Mutations in a minibinder designed against YddM

The surface covered by the binder on YddM, a putative HTH-type transcriptional regulator from Gammaproteobacteria, was largely nonpolar. It took in the methionine-rich N-terminal tail, a helix and the loop after it, and part of a second helix further along the chain.

Target sequence: MTMHNPPHPGEFIRVVYLEPFNISARVVAKNLDVSASTFNRVISGKSGISPEMALRLSKALGRSPESWLTMQDHYNLWQAKQNTNLDNVHHMEFVST

Starting binder, 85 residues: MSEEDRRRVLELAEEVIRYAARGRFRGAARRASEAGSILRRGEASSEFVREVIRRLVLRIEDEFILYIVYLAMKGVNPLPPNAPD

Structure prediction before any mutation:
């Protein structure tokens, strides 16, 4: 599934998991076994979700690690689409001889 | 916000949950978008908005549908043109 202009995954974490349940970033960082600074960079959009962070998020907040990585990939792909010139990228044909 | 608006939002949230349970992500997104619109123009309290989100988070298990519902509720179009229902 291709998304149009998705927000950074950190916003999803903050608005869906933290704010509705009145859970502080400090508490979540403790449960993720990372520093508050590390986690704050993720929820502020300054850091992406690494595979290691995806594993931590999956255990602490739920969802699959793949789901967390997919959110990051959707964000990155949309950003790349805005900034990448593909005019000189050409389709290759693969034929048997 | 009016009592009618509150009732309508909760009704839409229940519909979102039902569509999500059946994998009907476009139908869920449309209902979520309508609920979000009512919440914004009705100037819903932060507490009510959080209650609606809590209901969705706790009852929608499909991870992609929940993300799509969240985006639709915020007024972000999560689907490309011509996406199937």
């Amino acid at each position: 599934m291709t998304m149009h202009n998705p927000p950074h995954p950190g916003e999803f974490i903050r608005v869906v998991y933290l704010e509705p349940f009145n859970i502080s970033a400090r508490v979540v960082a403790k449960n993720l076994d990372v520093s508050a600074s590390t986690f704050n960079r993720v929820i502020s959009g300054k850091s992406g979700i690494s595979p290691e962070m995806a594993l931590r998020l999956s255990k602490a907040l739920g969802r699959s690690p793949e789901s967390w990585l997919t959110m990051q990939d959707h964000y990155n792909l949309w950003q790349a689409k805005q900034n990448t010139n593909l005019d000189n990228v050409h389709h290759m044909e693969f034929v048997s001889t | 916000m009016s009592e009618e608006d509150r009732r309508r939002v909760l009704e839409l949230a229940e519909e979102v949950i039902r569509y999500a349970a059946r994998g009907r992500f476009r139908g869920a997104a449309r209902r979520a978008s309508e609920a979000g619109s009512i919440l914004r123009r009705g100037e819903a309290s932060s507490e009510f908005v959080r209650e609606v989100i809590r209901r969705l988070v706790l009852r929608i298990e499909d991870e992609f549908i929940l993300y799509i519902v969240y985006l639709a509720m915020k007024g972000v179009n999560p689907l490309p043109p011509n996406a199937p229902d």

Binder helix 3 lay against target Val16, Glu19, Pro20 and Phe21, while helix 4 reached the tail, Phe12 and its neighbors, and the stretch from Arg63 to Met71. All structures and changes in binding were computed, and none was measured in a laboratory. Each trial was built on and compared with the baseline, the best design up to that point.

Following L66A, the binder was predicted to hold the target less tightly. Binder Leu66, in helix 4, had only grazed target Phe12, Val16, Tyr17 and Arg63. The alanine variant could not be placed reliably, so its contacts offered no explanation, although the leucine may have supported local packing. Leu66 was retained.

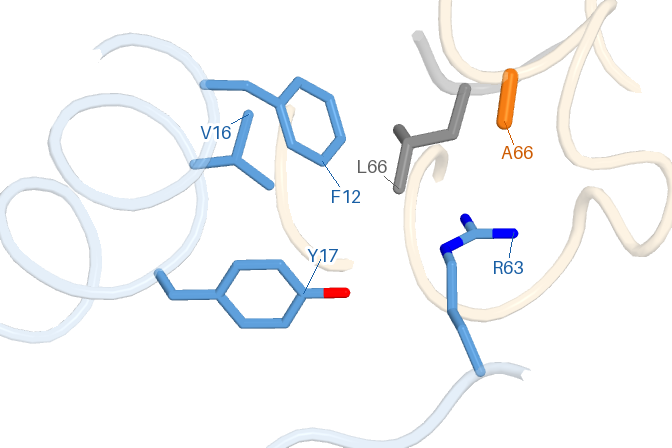
L66A beside target Phe12, Val16, Tyr17 and Arg63, with the old side chain gray, the new one orange and target residues blue. Here and below, any dashes link polar atoms that lie close in one sampled model; the text goes by what most predictions agree on, which may be fewer bonds.

The E63G variant, set against the baseline, was a far stronger binder in the prediction. Binder Glu63, in helix 4, had rested against target Arg63 and Ser67, with a hydrogen bond to Ser64 and another from its backbone to Arg63. Glycine made only faint contact, but binder Val57 gained packing against target Tyr17 and a backbone hydrogen bond to Arg63, and binder Leu66 settled onto target Phe12. Removing the side chain probably let its neighbors sit closer. This variant became the baseline.

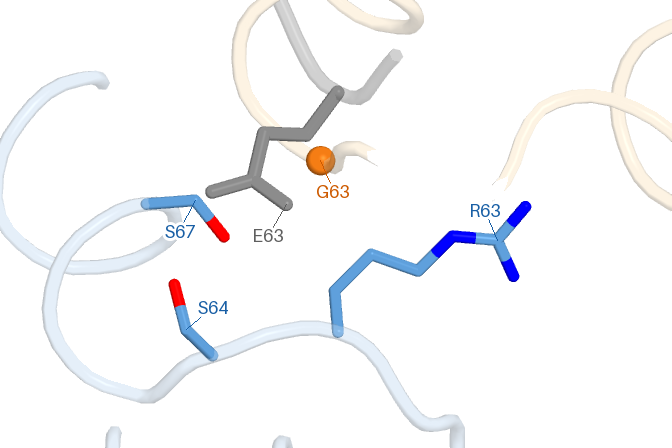
E63G with target Arg63, Ser64 and Ser67.

I53D+R54V+F64Q gave a far worse predicted binder and was discarded. In helix 3, Asp53 kept target Pro20 but lost Val16, and Val54 lacked the arginine's hydrogen bond to the Pro20 backbone. In helix 4, Phe64 had covered target Met1, Met3, Thr70 and His74, whereas glutamine only brushed Ser67 and His74. A new backbone hydrogen bond from binder Glu61 to target Arg63 evidently did not compensate, and no single mutation could be blamed.

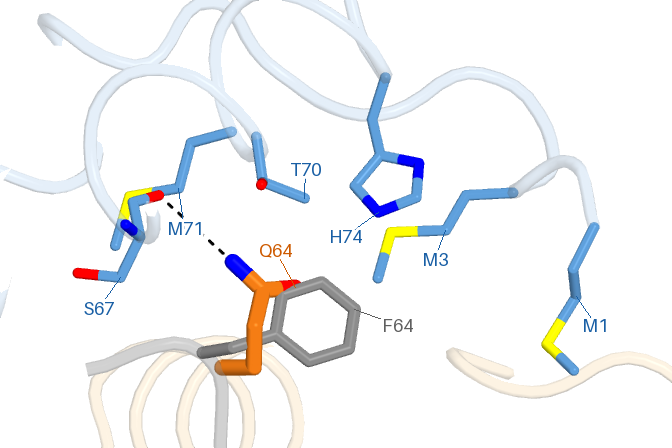
F64Q with target Met1, Met3, Ser67, Thr70, Met71 and His74.

For R50E+Y67L+P78K, the computed verdict on binding was unfavorable. Glu50, in helix 3, lost the arginine's contact with target Glu19. Leu67, in helix 4, kept target Met3 and Phe12 but no longer reached Met71, and binder Tyr70 lost both its hydrogen bond to target Glu11 and its packing on Phe12. In a binder loop, Lys78 engaged the tail more closely than proline had, bonding to the backbone of target His4 and Asn5. The losses apparently outweighed that gain, and the baseline stood.

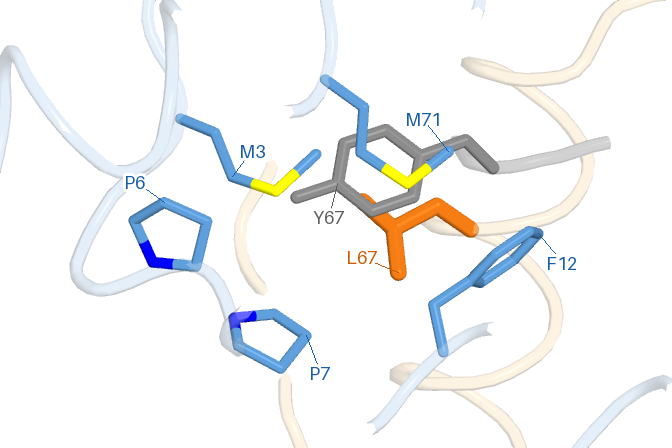
Y67L with target Met3, Pro6, Pro7, Phe12 and Met71.

When L66W was modeled, it appeared to impair binding severely. The tryptophan kept the leucine's contact with target Phe12 and added Val16, but binder Tyr70 lost its hydrogen bond to target Glu11. Since alanine had also fared poorly, the site seemed to suit a medium-sized side chain, with the large indole perhaps displacing helix 4. The mutation was dropped.

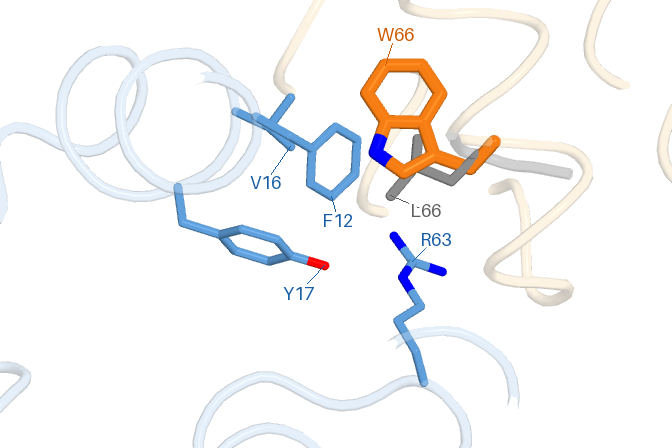
L66W with target Phe12, Val16, Tyr17 and Arg63.

With G63Y+L66Y+Y67K made, the binder was expected to bind much worse. These mutations put large rings at the glycine and leucine of helix 4, and a charge where Tyr67 had met target Met3, Phe12 and Met71. No dependable arrangement of the complex emerged, so crowding was only a plausible cause, and the individual effects could not be separated. None was carried forward.

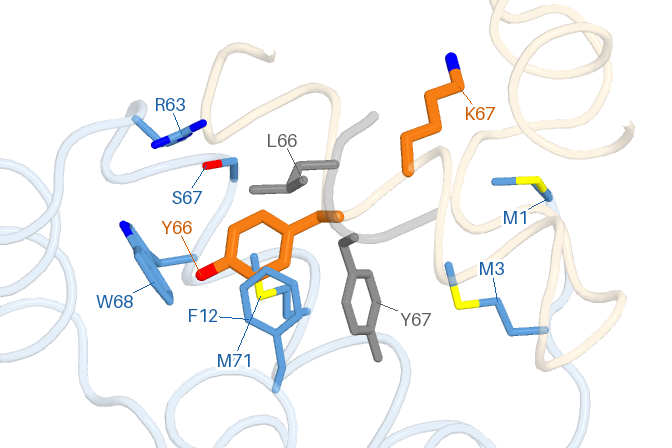
L66Y and Y67K, with the variant laid onto the earlier design's pose, near target Met3, Phe12, Arg63, Ser67, Trp68 and Met71.

Following Y67K alone, the binder was predicted to bind far less tightly. The lysine still touched target Met3, Phe12 and Met71 and added packing and a hydrogen bond at Pro7, while binder Pro78 gained a backbone bond with target His4. However, binder Ile53 lost target Val16, Phe64 lost Thr70, and Tyr70 lost its bond to Glu11. A flexible, charged chain was probably a poor substitute for a ring among these nonpolar residues. Tyr67 stayed.

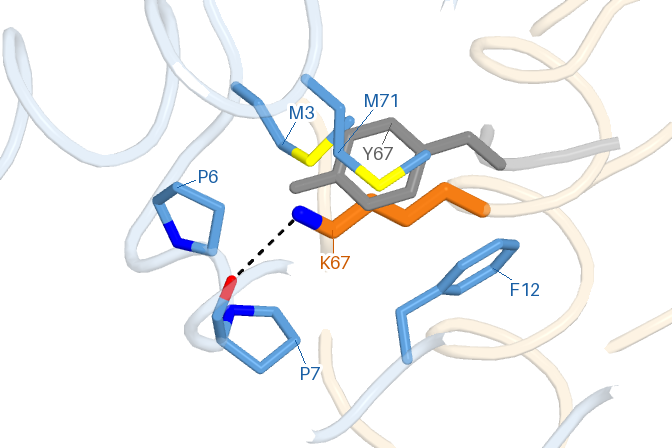
Y67K with target Met3, Pro6, Pro7, Phe12 and Met71.

Compared with the baseline, the G63H variant was a much weaker predicted binder. Histidine made contacts that glycine could not, pressing against target Phe12, Arg63, Ser67, Trp68 and Met71 and hydrogen bonding to Ser67. Yet binder Ile53 and Val57 lost their packing on target Val16 and Tyr17, respectively. Like the original glutamate, histidine may have acted as a wedge, gaining local contacts at the expense of helix 3. Glycine was kept.

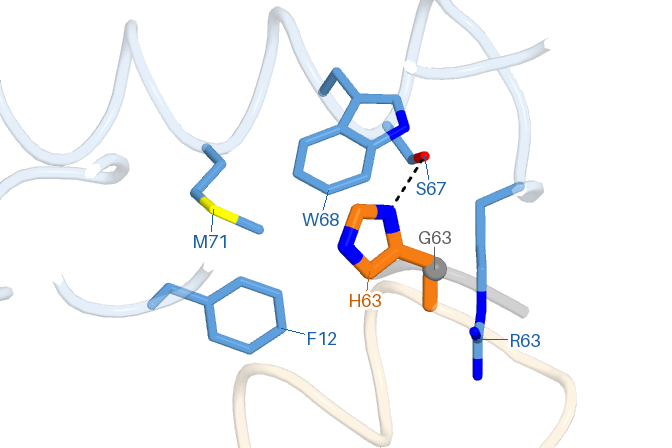
G63H with target Phe12, Arg63, Ser67, Trp68 and Met71.

R50N yielded a better predicted binder and became the baseline. Binder Arg50 had lain against target Glu19 and Pro20, whereas the shorter, neutral asparagine touched only Pro20. No new interaction appeared, so the contacts did not explain the improvement. They did suggest that a positive charge beside Glu19 was dispensable.

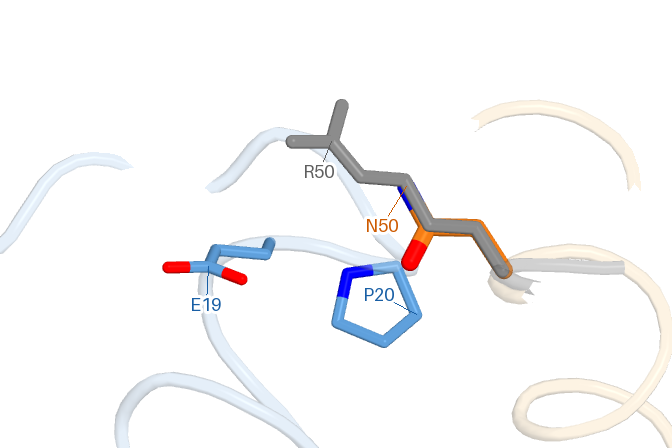
R50N with target Glu19 and Pro20.

For E61K+F64Y+P78I, the modeled verdict on binding was favorable. Binder loop residue 61 only skimmed target Arg63 with either charge. Tyr64 kept target Thr70 but gave up the phenylalanine's contacts with Met1, Met3 and His74, and Ile78 traded packing on Met3 for a light touch on Met1 and Thr2. Binder Asn77 gained a backbone-to-backbone hydrogen bond with target His4, which may have helped secure the tail. No mutation could be credited alone, and all three entered the baseline.

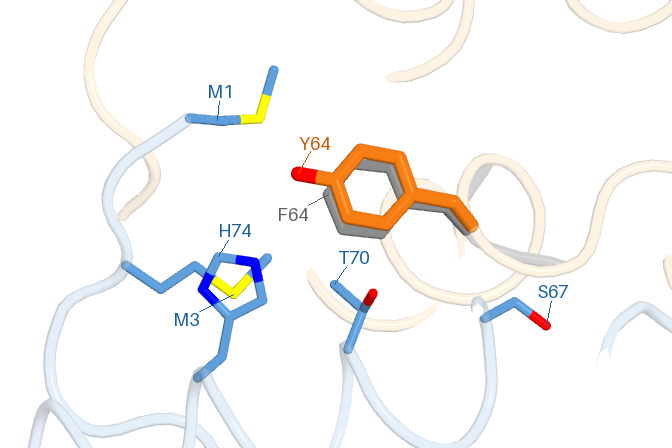
F64Y with target Met1, Met3, Ser67, Thr70 and His74.

When I60Y was modeled, it appeared to weaken binding greatly. The backbone of Ile60, in the binder loop between helices 3 and 4, had hydrogen bonded to target Arg63. Tyrosine made no lasting contact with the target, and binder Val57 lost its packing on target Val16. Because the lost bond came from the backbone, the new side chain probably acted by altering the loop's shape. Ile60 was retained.

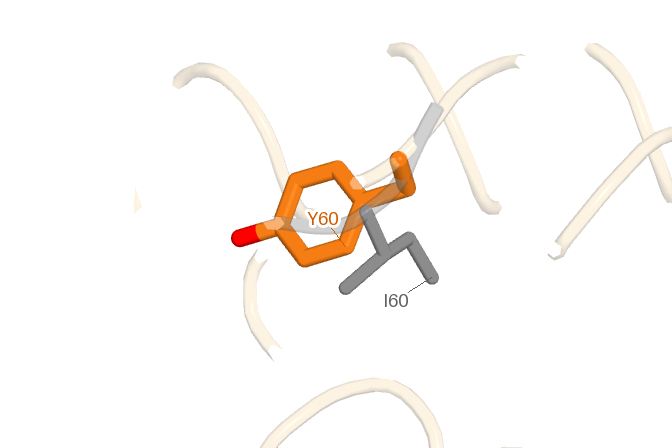
I60Y, with no target residue close enough to be drawn.

With Y67K made on the updated baseline, the binder was expected to bind far worse. This time the lysine kept target Met71 and hydrogen bonded to His74, but left Met3 and Phe12. Binder Phe25 and Ile68 also lost target Met1, and binder Leu71 lost Met3. The losses differed between the two backgrounds, but both suggested that the tyrosine ring supported the packing around it. The mutation was again discarded.

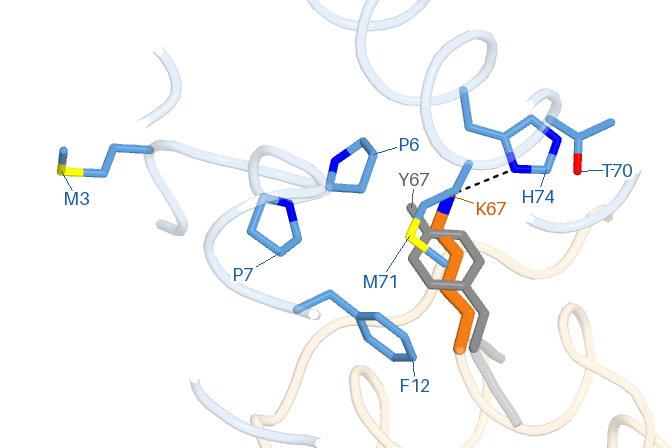
Y67K with target Met3, Pro7, Phe12, Thr70, Met71 and His74.

Following L66P, the predicted hold on the target was much looser. Proline touched target Arg63 in place of Phe12, while binder Tyr64 gained contact with target Met1. Proline lacks the amide hydrogen used in helical bonding, so it may have distorted helix 4 as well as removing the leucine's nonpolar contact. The baseline was unchanged.

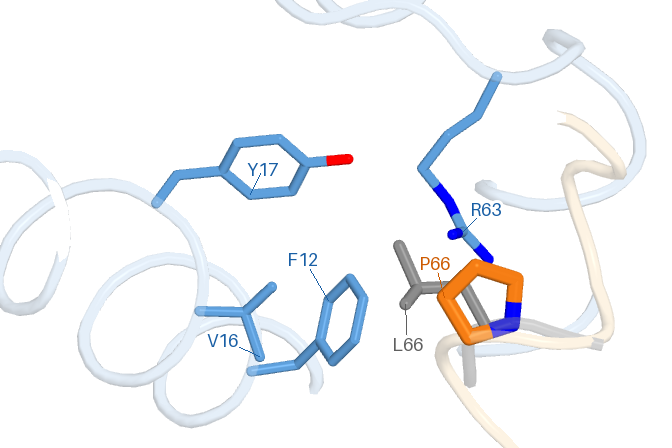
L66P with target Phe12, Val16, Tyr17 and Arg63.

The Y64D variant, set against the baseline, was computed to be a weaker binder. Aspartate exchanged the ring's packing on target Thr70 for a salt bridge with Arg63 and a hydrogen bond to Ser67. Target Arg63 gained a bond to the backbone of binder Gly63 but lost those to Val57 and Ile60, and binder Leu66 came off target Phe12. The new charge may have drawn the arginine out of a more useful arrangement. Tyr64 stayed.

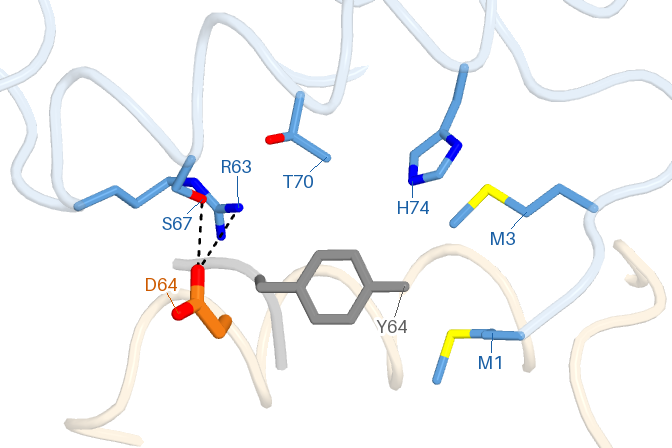
Y64D with target Met1, Met3, Arg63, Ser67, Thr70 and His74.

I53G produced a far worse predicted binder and was not kept. Binder Ile53 had covered target Val16 and Pro20, whereas glycine made no persistent contact. New packing between binder Tyr70 and target Pro7 did not make up the difference. The likely cost was an uncovered nonpolar patch, and glycine may also have made helix 3 less stable.

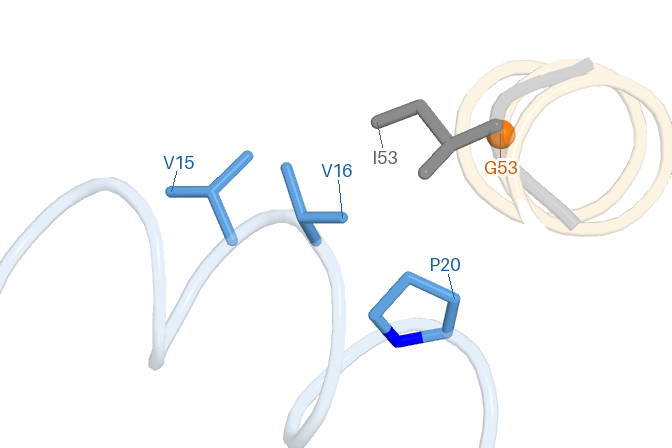
I53G with target Val15, Val16 and Pro20.

When A32M+V57R+Y67K was modeled, it appeared to impair binding heavily, and the baseline stood. Binder Ala32, in helix 2, had made no regular contact with the target, while Val57 had sat against target Val16 and Phe21, and Tyr67 against Met3, Phe12 and Met71. The variant's position on the target was too uncertain for new contacts to be read. Placing charges at nonpolar sites was a plausible cause, but Y67K had been damaging alone, so the effects of the other two remained unknown.

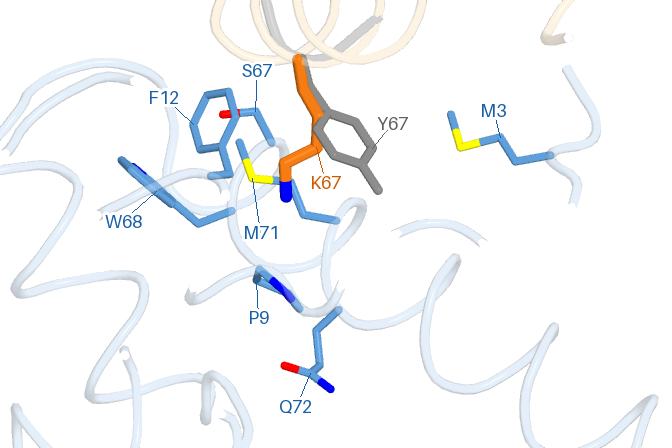
Y67K, with the variant laid onto the earlier design's pose, near target Met3, Pro9, Phe12, Ser67, Trp68 and Met71.

The best design overall carried R50N+E61K+E63G+F64Y+P78I. It was predicted to bind far better than the starting design, and its interface was modeled with confidence.

Final sequence: MSEEDRRRVLELAEEVIRYAARGRFRGAARRASEAGSILRRGEASSEFVNEVIRRLVLRIKDGYILYIVYLAMKGVNILPPNAPD

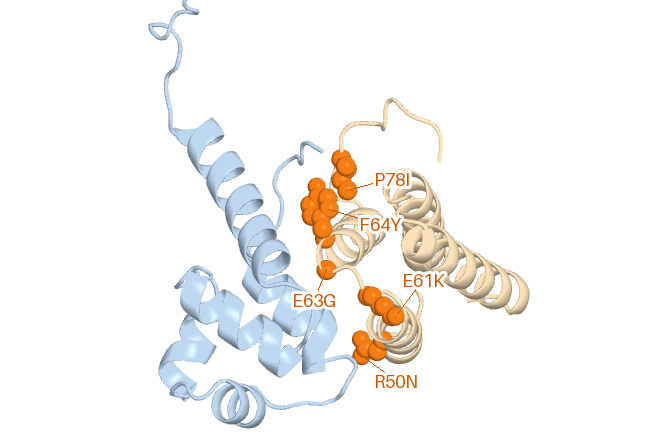
The whole final complex, with the target pale blue, the binder pale orange and the side chains that differ from the start as orange spheres.

Taken together, the predictions favored a close, mostly nonpolar fit along two binder helices. In helix 3, this meant a branched hydrophobic residue at 53 over target Val16 and Pro20, accompanied by Val57 and Leu58 on Phe21 and by Arg54 bonding to the Pro20 backbone, although those three were never varied alone. In helix 4, it meant leucine at 66 against target Phe12, tyrosine at 67 among Met3, Phe12 and Met71, and an aromatic ring at 64 over Thr70. The untested binder residues Ile68 and Leu71 held the tail, and Tyr70 bonded to target Glu11.

The predictions also favored glycine at binder position 63, asparagine over arginine at 50, and isoleucine at 60, with target Arg63 bonded to the binder backbone at 57 and 60. They disfavored bulk at 63, lysine at 67, aspartate at 64, tyrosine at 60, glycine at 53, and a much smaller, much larger or helix-breaking residue at 66. Added hydrogen bonds or a salt bridge generally brought no predicted benefit when the surrounding nonpolar packing was lost.